The target was 5-formyltetrahydrofolate cyclo-ligase from Fastidiosibacteraceae: MQITEKQVLPDYQEVTAALRKINALSEASEAHALLCALFTGGAEVRIEAWMDSLMAEPIEAGDVVAQGALKVLAEMYQVTKAQFLAQDMHFDLLLPDDEEKFYMRIDALAMWCQGFLSGLGLMEIDYTKGSVEVQEAIADLIDMSRLQYDDEVTGQEDEERAYMELVEYTKVAVLLIHSEFGLKRLYS

The starting design was a 65-residue minibinder: MSEKELFEELKEEVREEFRAAGYSEEYIEELLEEDEELYEEGDPSGIIRLEFAISRLAVFRLFRR

Folding the sequences together gives this model.
Amino acid sequence: MQITEKQVLPDYQEVTAALRKINALSEASEAHALLCALFTGGAEVRIEAWMDSLMAEPIEAGDVVAQGALKVLAEMYQVTKAQFLAQDMHFDLLLPDDEEKFYMRIDALAMWCQGFLSGLGLMEIDYTKGSVEVQEAIADLIDMSRLQYDDEVTGQEDEERAYMELVEYTKVAVLLIHSEFGLKRLYS
Amino acid sequence: MSEKELFEELKEEVREEFRAAGYSEEYIEELLEEDEELYEEGDPSGIIRLEFAISRLAVFRLFRR
Repeated sequence: MQITEKQVLPDYQEVTAALRKINALSEASEAHALLCALFTGGAEVRIEAWMDSLMAEPIEAGDVVAQGALKVLAEMYQVTKAQFLAQDMHFDLLLPDDEEKFYMRIDALAMWCQGFLSGLGLMEIDYTKGSVEVQEAIADLIDMSRLQYDDEVTGQEDEERAYMELVEYTKVAVLLIHSEFGLKRLYS
Repeated sequence: MSEKELFEELKEEVREEFRAAGYSEEYIEELLEEDEELYEEGDPSGIIRLEFAISRLAVFRLFRR
């Protein structure tokens, strides 16, 4: 139950580099979101199954560079697992740093939502039997997965506020789904 | 802060934000009653639904223009 060490995700660029080293098909935000979706169902999430979904080909044992990259991904897995098991109901999204260009951060958030929805699709859970709130959350995440930066939009301060509100909403939407499908399994 | 204190603070925040958005007191209290029942049963979704309501309202304000 108690976690004695910090629960900090690897840096966004470190995960991006790791995925490139294994020729992964997924972007960093997308890979993290898929993992989060698997944990929302409360089932034991096998690290091998998640990693296999990211790779086009198996990694050879003698590939030292790829093995190093898998250690970064394993760290992300362990931190994410600890966050979803913690009683404080908190987890982080893997997104570009606030110093990155706005359109890259918006693109990454949309990709996070796409990866999360893909992960939900892999789980054999009938979400139409969830609460109205869960159904609203999923519909909103679908809308967010289609976000595109519109360079005709003015008011850059409003864009930053909107981004931060969307990030917060994404976190709470995921926690809501987890509370209804993941935490209830743990109680049974 | 205790979990009970957090729950009560979130309920008050829902009241403040939904009043400011023009919702009736009857609607707000019906919303909160359902979440309170979940909380009293020990269901973790009671708190999360309050957080969800607040965050969703904030997002709707941004996209209503």

The site was largely helical, combining hydrophobic target residues (M89, L166, Y169, V172, L175, L176) with acidic ones (E133, E136, D140, E165). The binder's third helix laid I48, F52 and V59 on this surface, while its R49 and R56 formed salt bridges. Every structure and binding outcome described here was computed rather than measured. Each mutant carried edits to the best binder so far, called the template.

D43Q+I48D was predicted to bind far worse and yielded no reliable pose. In the template, D43 formed a salt bridge from a loop to target K184, and I48 rested against target M89, L175 and L176. Burying a carboxylate among those nonpolar groups was probably costly, though losing the acid at 43 may have contributed.

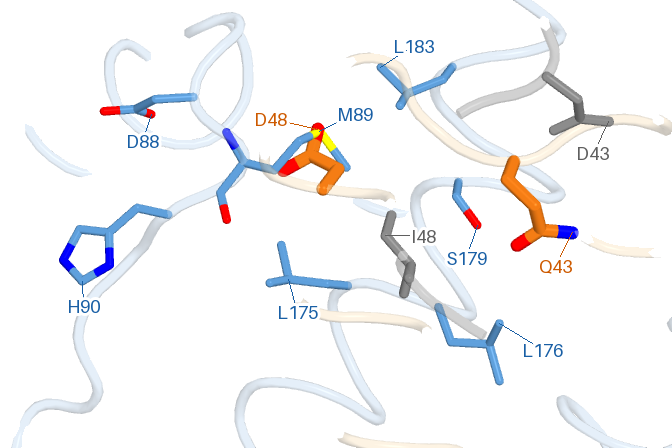
D43Q+I48D overlaid on the template's pose near target M89, L175 and L176, with old side chains gray, new ones orange and target residues blue. These views use one predicted model apiece and draw its polar contacts as dashes; the text goes by what most predictions agree on, which may be fewer bonds.

With E51S+R56E, computed binding went down sharply. Position 51 only grazed target V172 before and after. Position 56 still met target Y169, but its salt bridges to target E136 and D140 gave way to acid facing acid, the likelier cause.

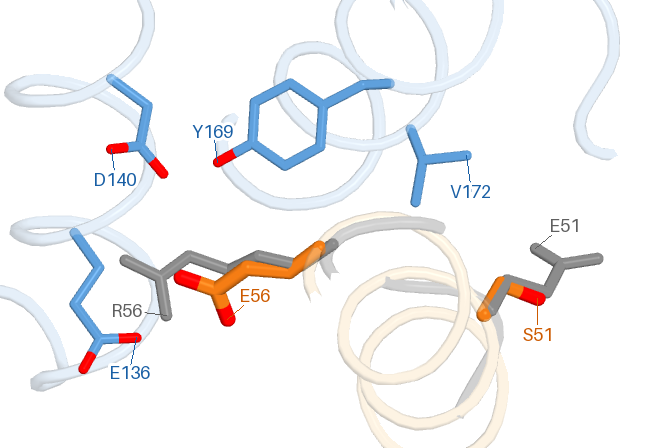
E51S+R56E beside target E136, D140, Y169 and V172.

S55I+L62V came out behind in the prediction. I55 reached beyond target Y169 to E168 and V172, and binder R49 gained a salt bridge to target E180, while the shorter V62 kept target A162 but lost E165. The added contacts evidently did not repay the pair's cost.

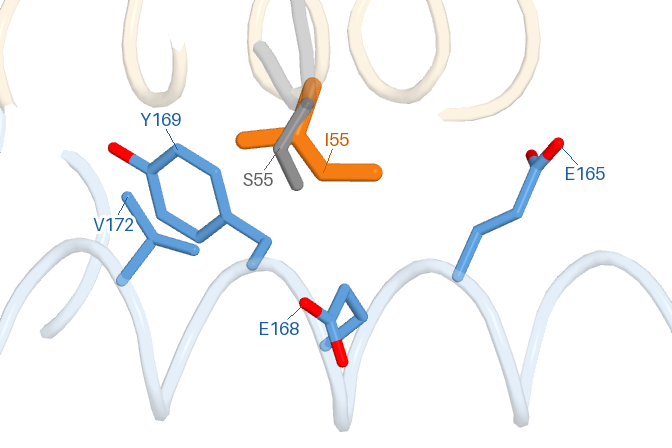
S55I beside target E168, Y169 and V172.

The modelled interaction got much weaker with F52I+R56Y, and the binder could not be placed with confidence. F52 had nestled among target E133, A137, Y169, V172, A173 and L176. Isoleucine would fill less of this pocket, and tyrosine could not replace the charge of R56.

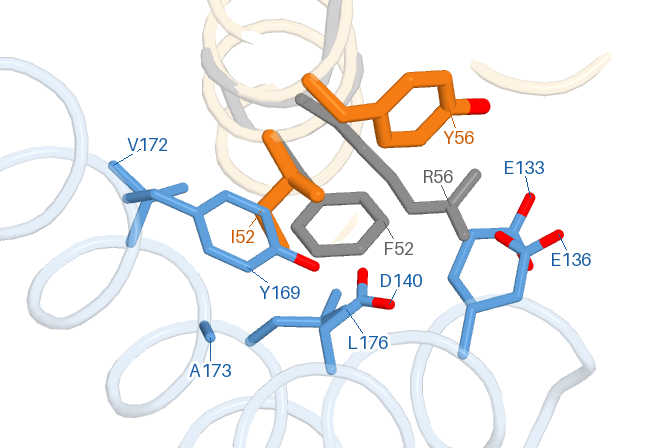
F52I+R56Y overlaid on the template's pose near target E136, D140 and Y169.

F52N+L62I also fell far behind in the prediction, with its pose unresolved. A small, polar asparagine seemed poorly suited to the pocket, although the edit at 62, which had faced target A162 and E165, could not be ruled out.

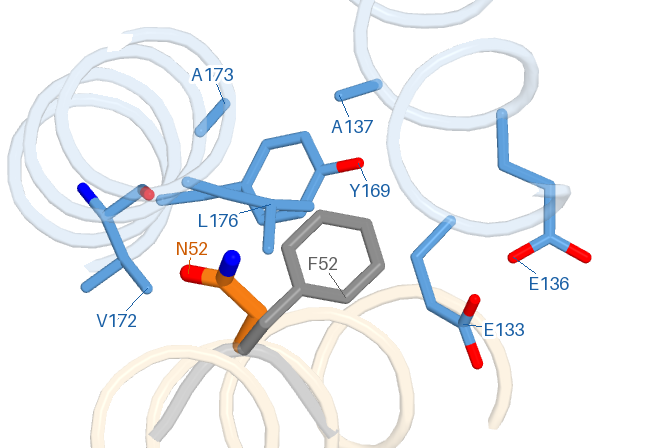
F52N overlaid on the template's pose near target A137, Y169 and L176.

For I48W+F52H, computed binding dropped steeply, and no dependable pose emerged. Tryptophan may have crowded the target patch around L175, while histidine offered the pocket a smaller, more polar ring.

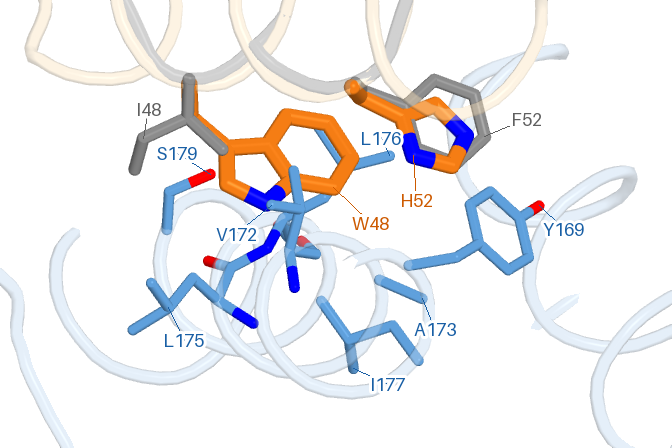
I48W+F52H overlaid on the template's pose near target Y169, L175 and L176.

The mutant E51D+A58G was predicted to bind worse. Position 51 still only brushed target V172, and position 58 lost a marginal contact with target E165. These small changes explained little, but both new residues tend to destabilize helices.

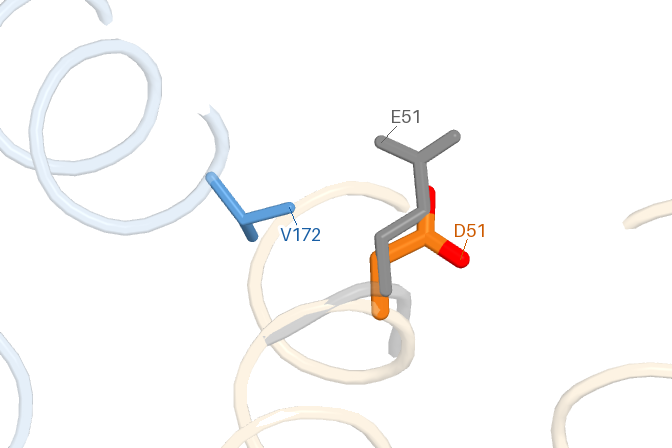
E51D beside target V172.

R49E+E51A weakened the modelled interaction. The salt bridge from R49 to target E133 disappeared, leaving a glutamate near target E133 and E180, where it was presumably repelled. A51 remained peripheral, and a new hydrogen bond from binder S45 to target S179 did not make up the difference.

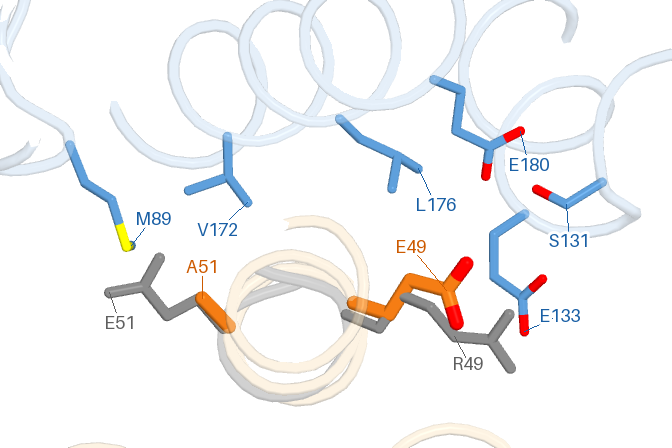
R49E+E51A beside target E133, V172 and E180.

Computed binding went far down with R56V+A58H, whose placement was uncertain. Valine had neither the reach nor the charge to pair with target E136 and D140, and histidine added bulk where alanine had skimmed target E165.

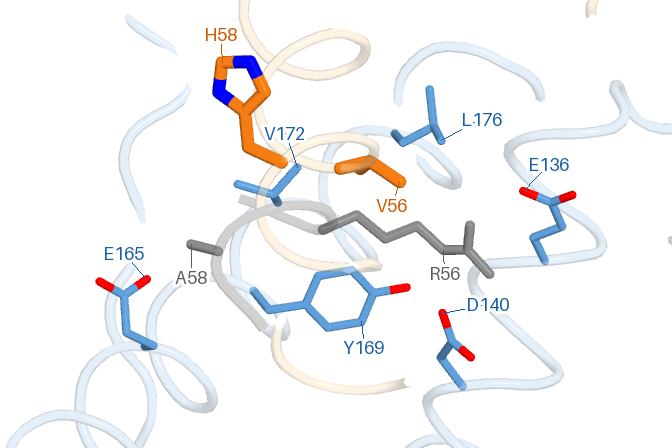
R56V+A58H with target E136, D140, E165 and Y169.

E51F+S55F was predicted to bind much worse, without a trustworthy pose. The small S55 had sat directly against target Y169, so a phenyl ring there may not have fitted. Its effect could not be separated from that of the ring at 51.

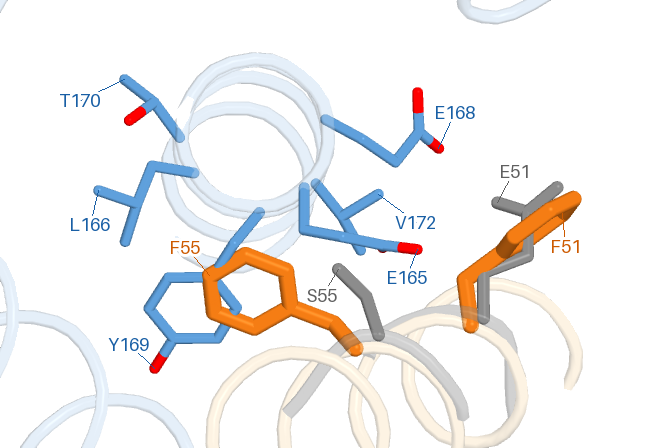
E51F+S55F overlaid on the template's pose near target E168, Y169 and V172.

F52I+R56K came out far behind in the prediction and gave no settled pose. Lysine preserved the positive charge but lacked arginine's broad hydrogen-bonding group, which perhaps mattered alongside a smaller residue in the pocket.

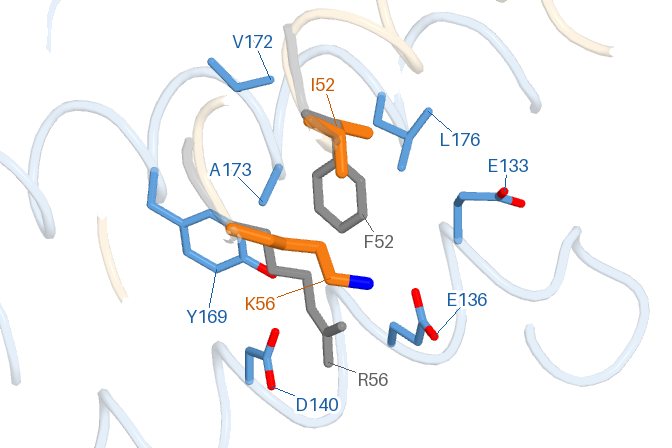
F52I+R56K overlaid on the template's pose near target E136, D140 and Y169.

With R56M+A58F, the modelled interaction again became much weaker and the pose unreliable. Methionine offered length but could not form the salt bridges to target E136 and D140. The large ring at 58 was a possible second burden.

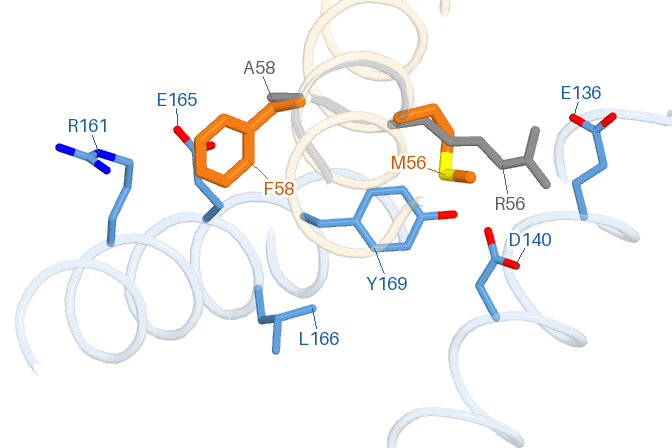
R56M+A58F overlaid on the template's pose near target E136, D140 and E165.

E51R+F52I left computed binding about unchanged. I52 retained target Y169, V172 and A173 but lost E133, A137 and L176. Meanwhile R51, unlike the glutamate it replaced, formed a salt bridge to target E168, hydrogen-bonded to the backbone of target M89 and lay against V172. These gains plausibly offset the emptier pocket, and the result suggested that the R56 edits had contributed to the earlier F52I losses. The template stayed the same.

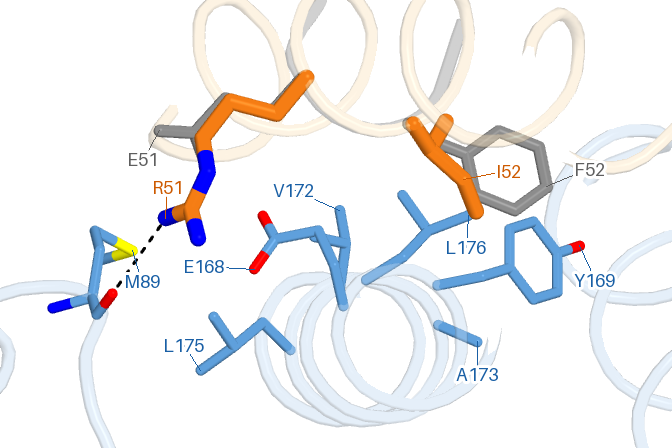
E51R+F52I beside target M89, E168, Y169 and V172.

D43R+I48V was predicted to bind far worse. V48 kept the same target partners as isoleucine, but the salt bridge from position 43 to target K184 vanished, as did the contact of binder P44 with target L183. Either the charge reversal or the smaller side chain could have loosened this end of the helix.

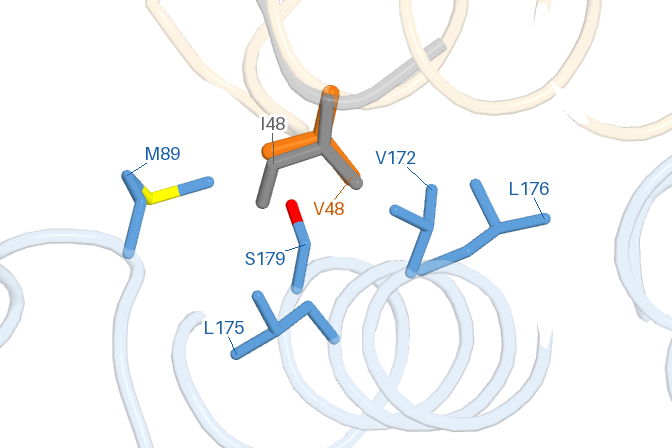
I48V beside target M89, L175 and L176.

E51M+F52Y came out ahead in the prediction and became the template. M51 settled against target V172, and binder I47 gained contact with target M89. Y52 gave up target V172 and A173 but kept the rest of the pocket, adding hydrogen bonds to target E136 and Y169 and to the backbone of E133 and A137. A ring tipped with a hydroxyl appeared to suit this partly polar pocket, although neither edit was tested alone.

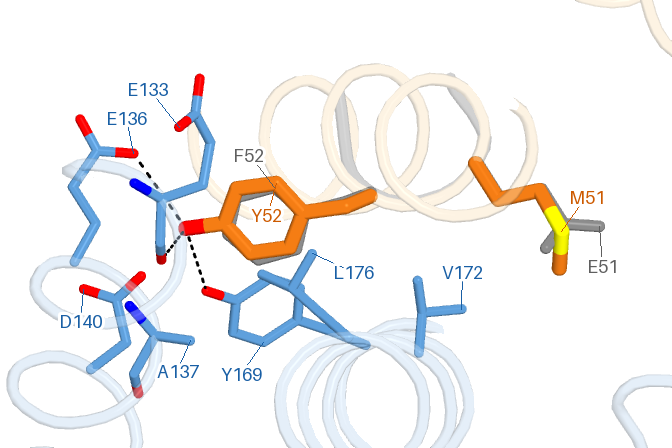
E51M+F52Y beside target E133, E136, A137, Y169 and V172.

S45D+F60Y finished about level with the new template in the prediction and was not kept. D45 turned glancing contacts into a hydrogen bond with target S179 and a salt bridge with K184, while position 60 stayed off the interface. Losses elsewhere may have cancelled the gain: binder P44 left target L183, and binder S55 lost a hydrogen bond to the backbone of target Y169.

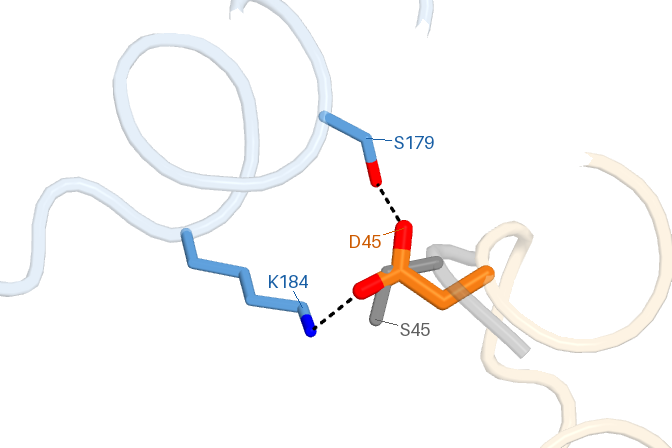
S45D beside target S179 and K184.

Computed binding went down with M51N+Y52W. N51 scarcely reached target V172, and W52 touched more of the pocket but kept only the hydrogen bond to target Y169. Extra bulk apparently could not compensate for the lost polar contacts and methionine packing.

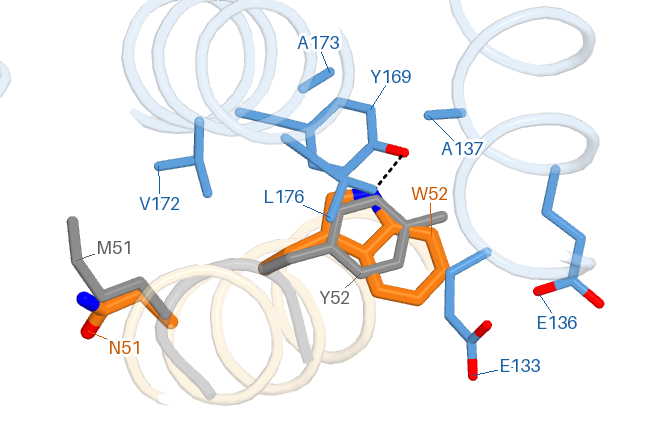
M51N+Y52W beside target E133, E136, Y169 and V172.

The modelled interaction got stronger with F60L+F63L, and both edits were carried forward. Position 60 had no lasting target contact in either form, whereas position 63 moved from target A162 and L166 to D140 and M144. Binder R61 gained a salt bridge to target E165, binder L62 exchanged target E165 for L166, and binder D43 lost its bridge to target K184. The pattern suggested that the end of the helix had reseated, through either edit or both.

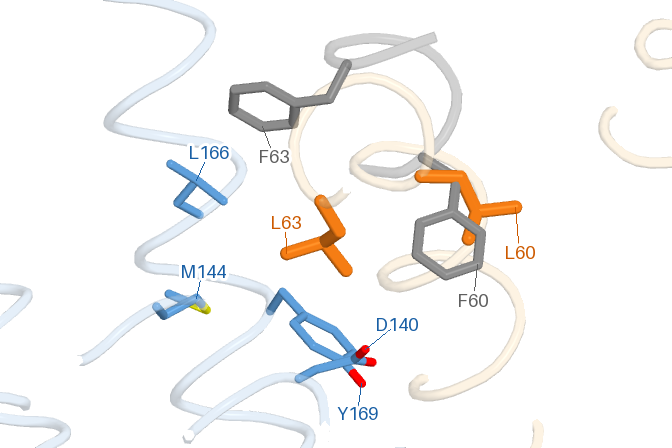
F60L+F63L near target D140, M144 and L166, with the old binder overlaid on the new pose.

The best design overall carried E51M+F52Y+F60L+F63L, had a confidently modelled interface and was predicted to bind better than the start: MSEKELFEELKEEVREEFRAAGYSEEYIEELLEEDEELYEEGDPSGIIRLMYAISRLAVLRLLRR

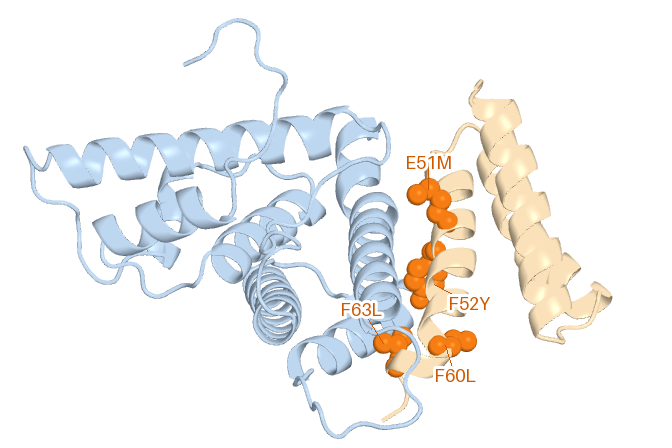
The whole final complex, with the target pale blue, the binder pale orange and the side chains that differ from the start as orange spheres.

For this target, the predictions favored a helix with a hydrophobic face flanked by positive charges. On the binder, that meant isoleucine at 48 against target M89, L175 and L176, and tyrosine at 52 in the partly polar pocket, paired with methionine at 51 over target V172. Arginines at 49, 56 and 61 met target E133, the E136 and D140 pair, and E165, respectively. Toward the helix end, the favored design used binder V59 and L62 to cover target L166, with leucines at 60 and 63, the latter reaching target M144.

The predictions disfavored acids at binder positions 48, 49 and 56, small polar residues at 52, and larger side chains at 55 and 58. Every mutant that replaced R56, even with lysine, fell far behind, as did both that changed D43 and I48 together. Because the edits always came in pairs, each of these single-position preferences remained an inference.